Mutating a nanobody against a Bradyrhizobium DUF6894 domain-containing protein

Target sequence: MTAKDAATPRYYFDLRDDTGVALDEEGLELSGPRAVQAEAAKSVADMARDAVLSAPLTGGRQEMAIDVRDAGGPVMQVTFCFEIESFTSRSHSRDH

Starting nanobody, numbered sequentially along the chain: EVQLLESGGGEVQPGGSLRLSCAASGFTIRMHVMSWYRQAPGKQREWVSIIGPFGYTEYAESVKGRFTISRDNAKNTLYLQMSSLRAEDTAVYYCARYGRTASMYDPDVDVDYWGQGTLVTVKP

Folding the sequences together gives this model.
């Protein structure tokens, strides 16, 4: 890379999990490595929350990653995995 | 360019069914929390349903059990299956995209793109 990379680079945050890879076609213009890290962290947090909320009650291991890339190729990867285990058998009718 | 194009609205009798579609382009729908909103004449826009990247869904109490949100990642399309329609469901329905890091809590802060809407009219 040249010293001319002073322009605001565009970064792409692809989602990878057991079902495959969803490509980020839009990307974000970010001012540097701290901003990229912050955006990746937000993405991981939101995906983890959603993944846990959608997980079956019996649990199971899930693994996902955010693959960050720019015009020059891969920049960083953030991985997250979790497993839900139930330690008590409880008949509980949720009243909505 | 991000675009959301709703379709499938129309006139229907009470108790009838409609399926709304929202074709997304310029982004991968799986990457975002997606939502349906509606606005009846003379009323404020109200939330109807959301779906998260891994399939978590929630519904407004007024539509629970009657509406089902879903998506088809291969077609990059969001759906709202509406059944048991009532007169109070008459509204313009909007597809909405939440920003990548949105928390699913505040549409005024978290929605970054809206569709143009599709009209659903439930006739007596």
């Amino acid at each position: 890379m040249t010293a001319k990379d002073a322009a605001t680079p565009r970064y792409y945050f692809d989602l990878r999990d057991d079902t495959g890879v969803a490509l980020d076609e839009e990307g974000l213009e970010l001012s540097g490595p701290r901003a990229v890290q912050a955006e990746a962290a937000k993405s991981v947090a939101d995906m983890a929350r959603d993944a846990v909320l959608s997980a079956p009650l019996t649990g199971g291991r899930q693994e996902m990653a955010i693959d960050v890339r720019d015009a020059g190729g891969p920049v960083m990867q953030v991985t997250f995995c979790f497993e839900i285990e139930s330690f008590t058998s409880r008949s509980h009718s949720r009243d909505h | 360019e991000v675009q959301l194009l709703e379709s499938g609205g129309g006139e229907v009798q009470p108790g009838g069914s409609l399926r709304l579609s929202c074709a997304a382009s310029g982004f991968t729908i799986r990457m975002h929390v997606m939502s349906w909103y509606r606005q009846a004449p003379g009323k404020q826009r109200e939330w109807v349903s959301i779906i998260g990247p891994f399939g978590y869904t929630e519904y407004a109490e007024s539509v629970k059990g009657r509406f089902t949100i879903s998506r088809d990642n291969a077609k990059n399309t969001l759906y709202l299956q509406m059944s048991s329609l009532r007169a109070e469901d008459t509204a313009v329905y909007y597809c909405a995209r939440y920003g990548r890091t949105a928390s699913m809590y505040d549409p005024d802060v978290d929605v970054d793109y809206w569709g143009q809407g599709t009209l659903v009219t439930v006739k007596p």

All structures and binding outcomes here are computed predictions, not measurements.

1. Problem: What does Y105E do in the binder's CDR3? Solution: It is predicted to be tolerated, with binding about unchanged. Tyrosine lies against target R49 and hydrogen-bonds to it, while glutamate keeps the packing and forms a salt bridge. One polar contact apparently substitutes for another, and the starting design stays.

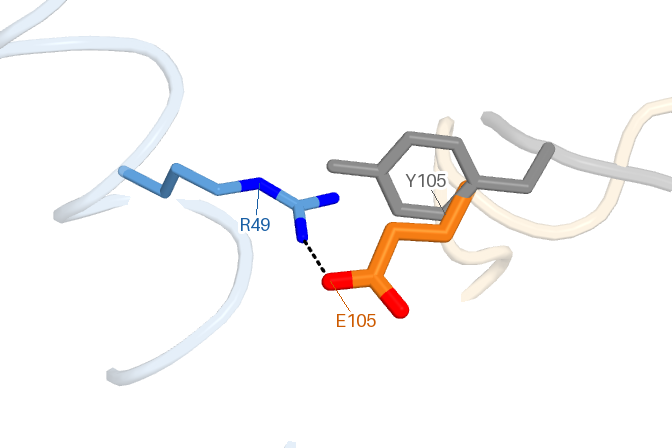
Y105E beside target R49, with the old side chain gray, the new one orange and the target blue. Each close-up shows one of several predicted models, with close polar atoms joined by dashes; only those that persist from model to model count as bonds in the text.

2. Problem: How does G52H/Y56M/R100H, spanning CDR2 and CDR3, fare? Solution: Computed binding goes down sharply. The mutant cannot be placed reliably, so its contacts are unknown. Previously, binder G52 grazed target D50, Y56 rested on target L53, and R100 paired with target D24 and E39. Mostly neutral histidine may replace those salt bridges poorly, but no mutation is isolated.

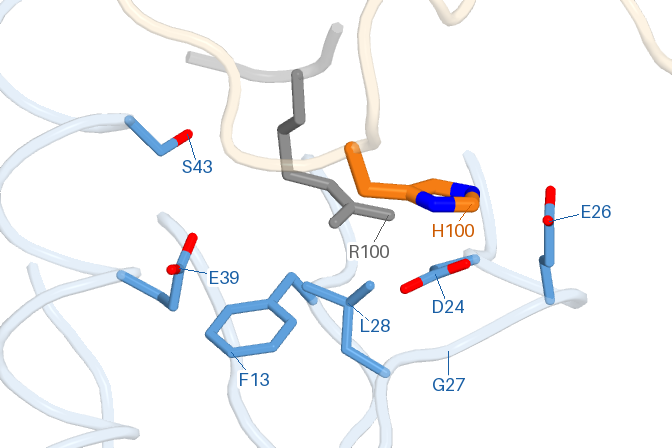
R100H among target residues including D24, L28 and E39.

3. Problem: Does T28S in CDR1 matter? Solution: Predicted affinity holds about level, and the mutation is not kept. Threonine hydrogen-bonds to the backbone of target L23, whereas serine only brushes A22 and L23, suggesting that this bond contributes little.

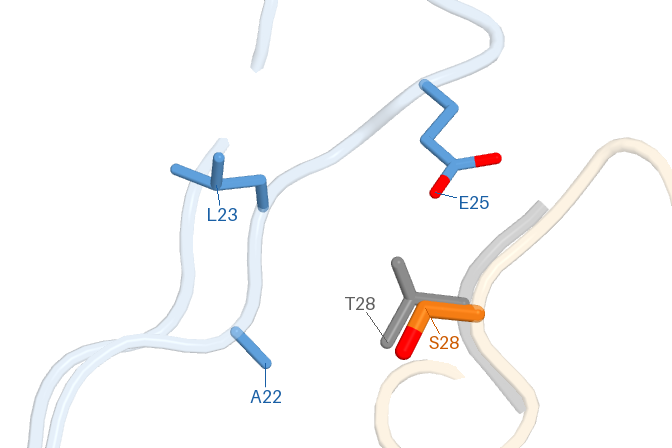
T28S near target A22, L23 and E25.

4. Problem: What if Y105F removes a hydroxyl from CDR3? Solution: Predicted affinity increases, making this the best design so far. The ring gives up its hydrogen bond to target R49 but lies against both R49 and L53, whose nonpolar side chain may suit phenylalanine in this setting. Among other shifts, binder G55 and T101 gain backbone hydrogen bonds to target D50 and K42, respectively.

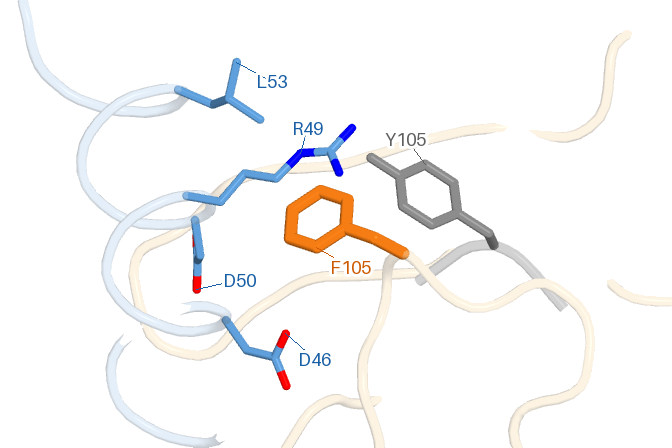
Y105F with target D46, R49, D50 and L53.

5. Problem: With F105 carried forward, what follows from Y56H/F105Y? Solution: The modelled interaction gets weaker. Binder Y56 lay against target D50 and L53, but the smaller histidine merely skims target S54. The restored Y105 contacts target R49, D50 and L53, while binder F54 loses its backbone hydrogen bonds. Either mutation could be responsible.

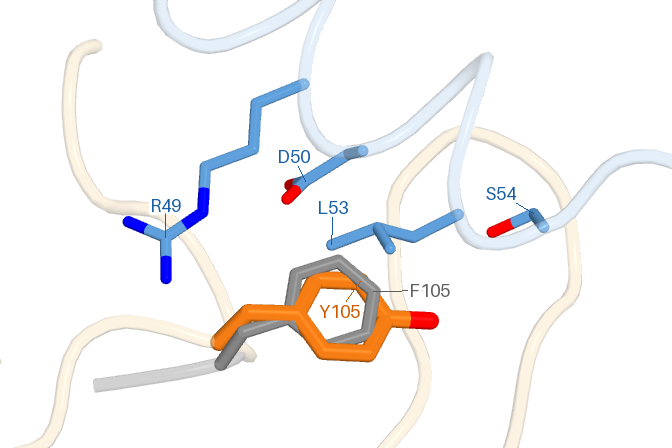
F105Y near target R49, D50, L53 and S54, with the old binder laid onto the new pose.

6. Problem: How does M104I affect CDR3? Solution: It is predicted to be damaging. Methionine rests against target D50, whereas isoleucine finds no lasting contact, and neighbouring binder S103 loses its hydrogen bond to target D46. A branched side chain may fit this loop less well than a flexible one.

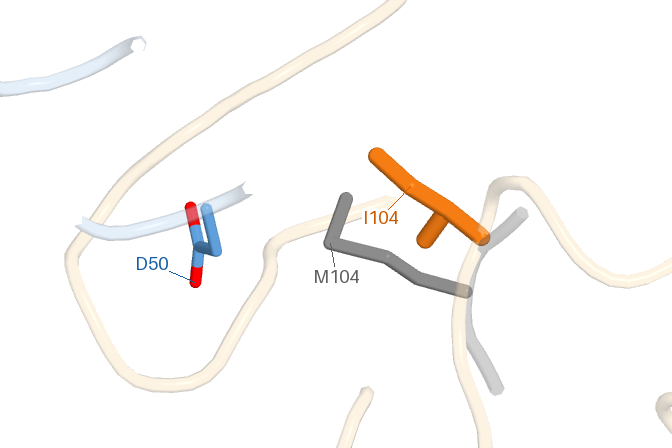
M104I beside target D50.

7. Problem: What comes of G52F/T101S? Solution: Predicted affinity decreases. The new phenylalanine reaches target D50. However, threonine's packing against target L28 and backbone hydrogen bond to K42 give way to serine's glancing contact with D46. Binder G55 and Y56 also lose contacts with target D50, so the losses plausibly outweigh the gains.

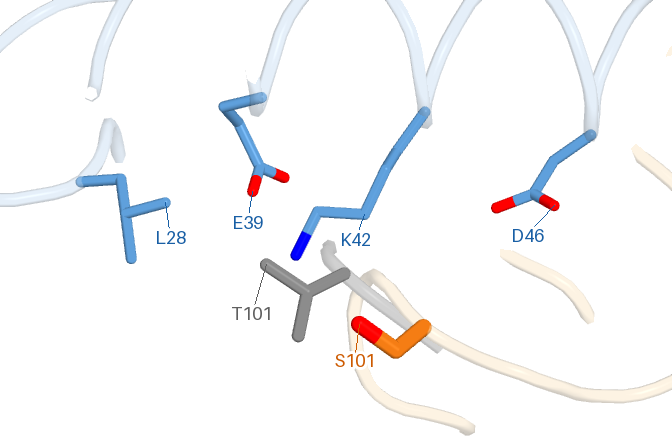
T101S with target L28, E39, K42 and D46.

8. Problem: What happens when S103R adds a positive charge to CDR3? Solution: Computed binding goes down. Serine hydrogen-bonds to target D46, but arginine makes no stable contact despite its complementary charge. It may be too long for this position.

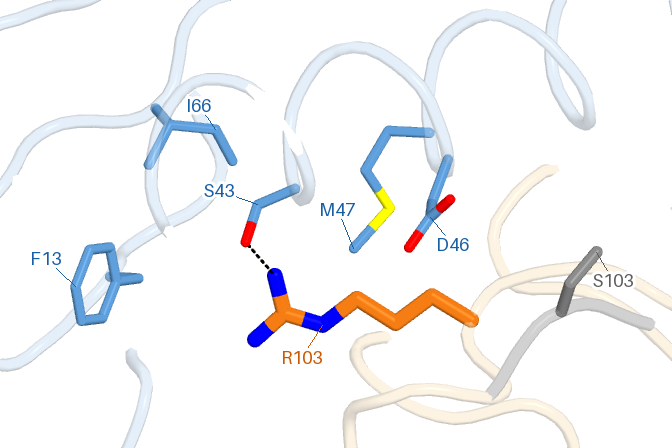
S103R near target S43, D46 and M47, with the old binder laid onto the new pose.

9. Problem: Where does R30Y/G55E/Y56V lead? Solution: The modelled interaction gets much weaker, and no trustworthy pose emerges. Binder R30 had formed a salt bridge with target D17, G55 and Y56 had backbone hydrogen bonds to target D50, and the Y56 ring covered target D50 and L53. Removing the bridge, adding an acid beside D50 and shrinking the ring could each contribute.

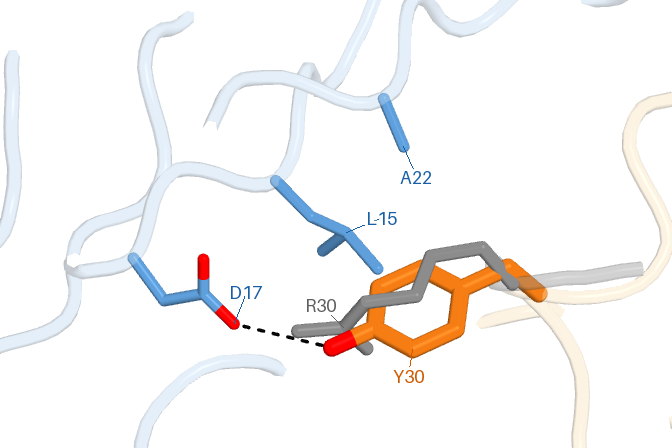
R30Y with target L15, D17 and A22.

10. Problem: What is the effect of F54S/R97Y/F105Q? Solution: Predicted affinity decreases steeply, leaving the binding geometry uncertain. Binder F54 had nestled among target L15, M47, A51 and M64, R97 had paired with target E26, and F105 had lain against target R49 and L53. Losing both nonpolar rings and a charge probably strips away too much.

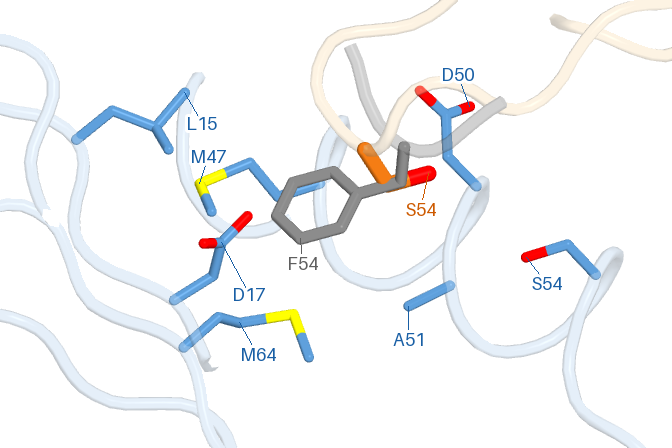
Binder F54S among target residues including L15, M47, A51 and M64.

11. Problem: What if F54Y adds a hydroxyl to CDR2? Solution: Computed binding goes up, and Y54 joins F105 in the best design so far. Tyrosine preserves the ring's packing against target L15, M47, D50, A51 and M64 and adds a hydrogen bond to D17. It appears to suit a hydrophobic patch with an acidic edge.

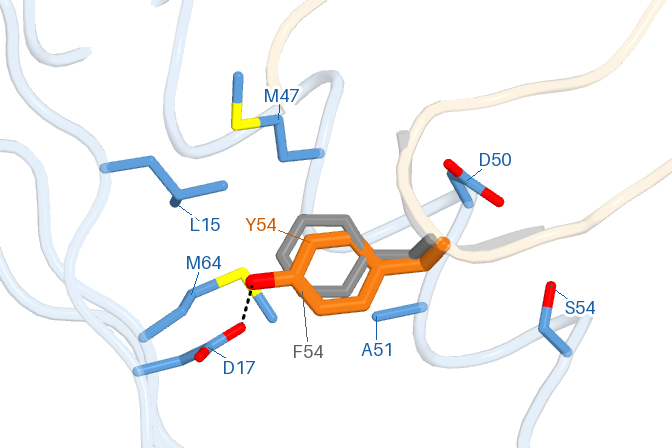
F54Y among target residues including L15, D17, M47 and M64.

12. Problem: How does G99R/F105Y play out in CDR3? Solution: The pair is predicted to be advantageous, and both mutations are carried forward. Their own contacts do not explain why: R99, like the glycine, has no persistent partner, and Y105 only grazes target R49 where phenylalanine packed against R49, D50 and L53. The benefit may be indirect, since binder P53 gains packing against target M47 and D50, and binder R100 hydrogen-bonds to the backbone of target F13.

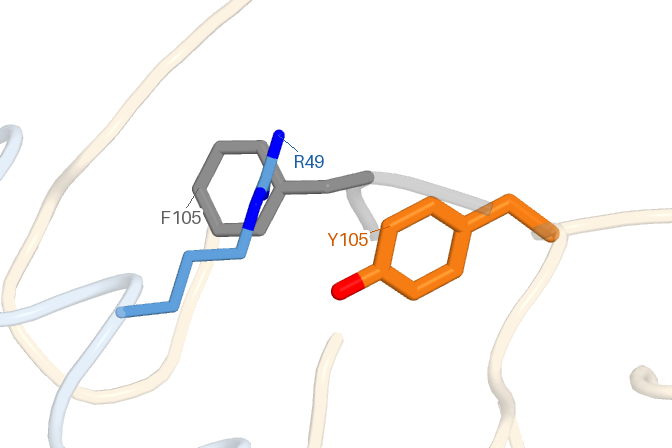
F105Y beside target R49, with the old binder laid onto the new pose.

13. Problem: What does P53W/Y54H do in CDR2? Solution: Computed binding goes down a long way. Tryptophan keeps proline's packing partners and adds target L15. Histidine retains target D50 and A51 but lacks tyrosine's contacts with D17, M47 and M64. Extra bulk next door seemingly cannot replace that reach, though the mutations are not tested separately.

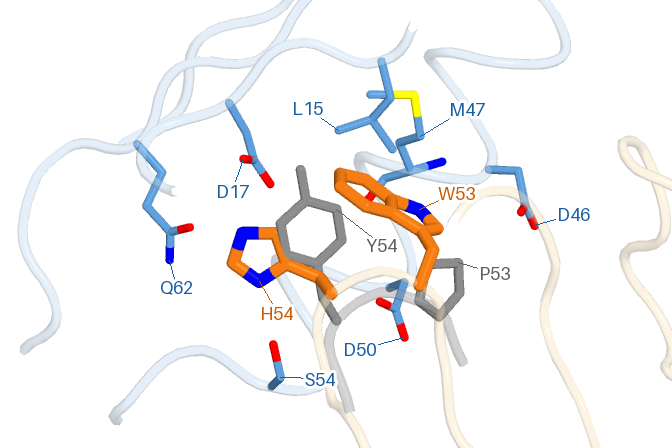
P53W/Y54H near target L15, D17, M47 and D50.

14. Problem: What should we expect from Y56R/R97Y/Y113I? Solution: It is predicted to be severely damaging. R56 scarcely meets target D50, where tyrosine had packed against L53, and Y97 abandons the salt bridge to target E26. Binder position 113 has no regular contact before or after. The pose shifts and binder D112 comes close to target E26, so repulsion may compound the losses.

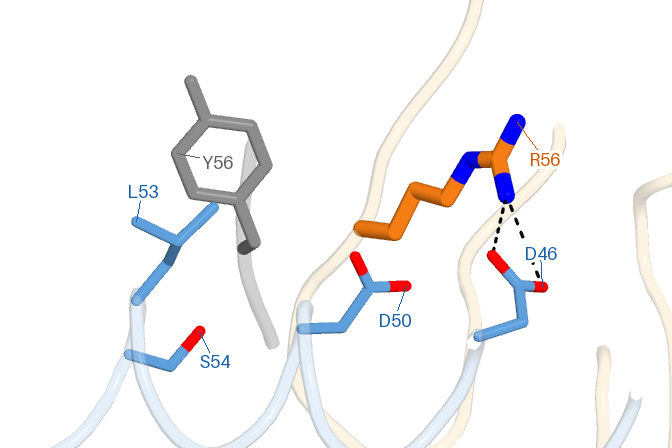
Y56R with target D46, D50, L53 and S54.

15. Problem: How does P53I/Y54F/T101S compare with the best design so far? Solution: Predicted affinity decreases greatly. I53 makes a backbone hydrogen bond to target D50 but loses proline's packing against M47 and D50. F54 cannot hydrogen-bond to target D17. S101 gains a bond to target E39 while losing threonine's contacts with S43 and D46. The earlier F54Y result suggests that the missing hydroxyl explains part of the drop.

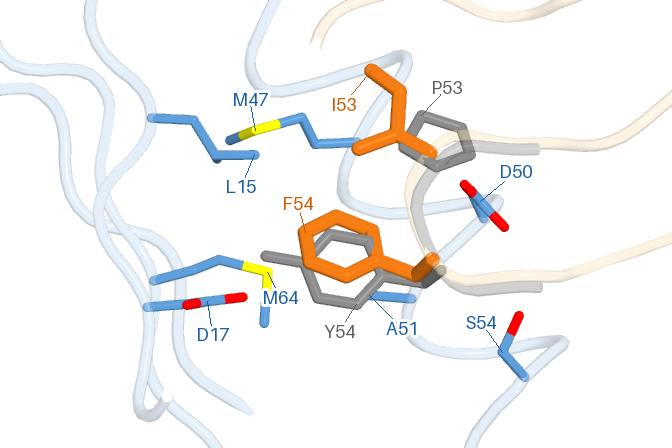
P53I/Y54F near target D17, M47, D50 and M64.

16. Problem: What results from G55P/T101A/A102S? Solution: The modelled interaction gets weaker. Proline, which has no backbone NH, loses glycine's hydrogen bond to target D50. A101 still touches target K42 but lets go of S43 and D46. A new backbone hydrogen bond between binder S102 and target R49 apparently does not compensate.

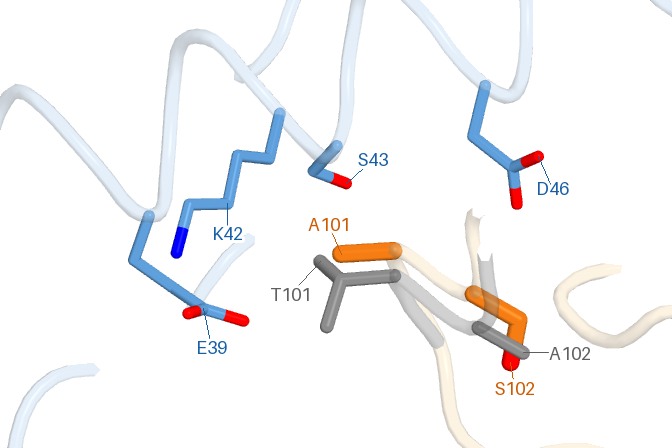
T101A/A102S with target E39, K42, S43 and D46.

17. Problem: What about M31L/V33D/S103D, across CDR1 and CDR3? Solution: The modelled interaction gets stronger, and all three mutations are kept. Leucine covers target L15, A22 and D24 just as methionine did. Binder position 103 now has no firm contact as either serine or aspartate, and D33 replaces an unengaged valine with a like charge near target D50. Binder Y105 regains its hydrogen bond to target R49, but the contacts give no clear explanation.

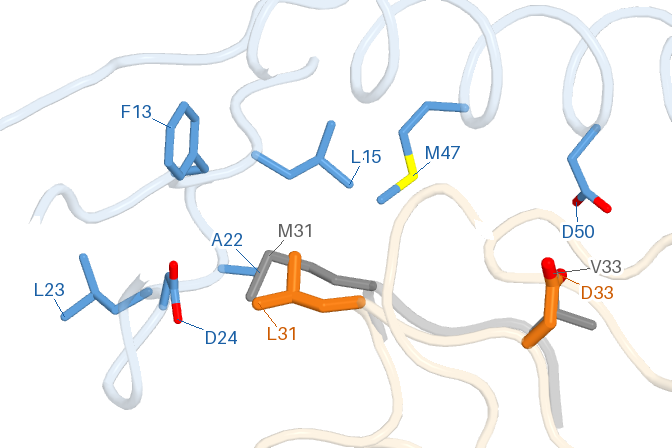
M31L/V33D near target L15, A22, D24 and D50.

This last mutant is the best design overall, with predicted binding far stronger than at the start. It carries M31L/V33D/F54Y/G99R/S103D, and position 105 is back to tyrosine.

Final sequence: EVQLLESGGGEVQPGGSLRLSCAASGFTIRLHDMSWYRQAPGKQREWVSIIGPYGYTEYAESVKGRFTISRDNAKNTLYLQMSSLRAEDTAVYYCARYRRTADMYDPDVDVDYWGQGTLVTVKP

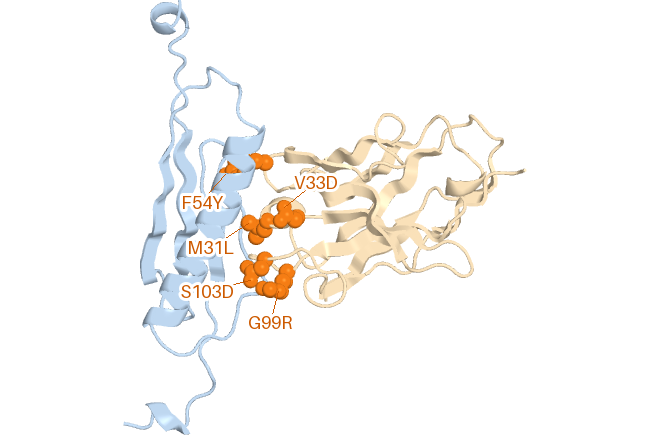
The final complex, with the target pale blue, the binder pale orange and side chains that differ from the start as orange spheres.

What, then, does this target want? The predictions favor tyrosine at binder position 54, with its ring against target L15, M47, A51 and M64 and a hydrogen bond to D17. Around it, they favor compact P53, G55 with its backbone bonded to target D50, and aromatic Y56 against target L53.

The favored binder also offers arginines at 30, 97 and 100 to target D17, E26 and D24, respectively. It places a nonpolar side chain at 31 against target L15 and A22, and threonine at 101 against target K42 and S43. Most of these preferences rest on contacts and combined mutations, so they are less certain than the one for Y54. Binder position 105, beside target R49, is more permissive, and its preferred residue may depend on its surroundings.

The predictions argue against isoleucine at binder position 104, arginine at 103, and combinations that replace the large CDR2 rings or remove the salt-bridging arginines.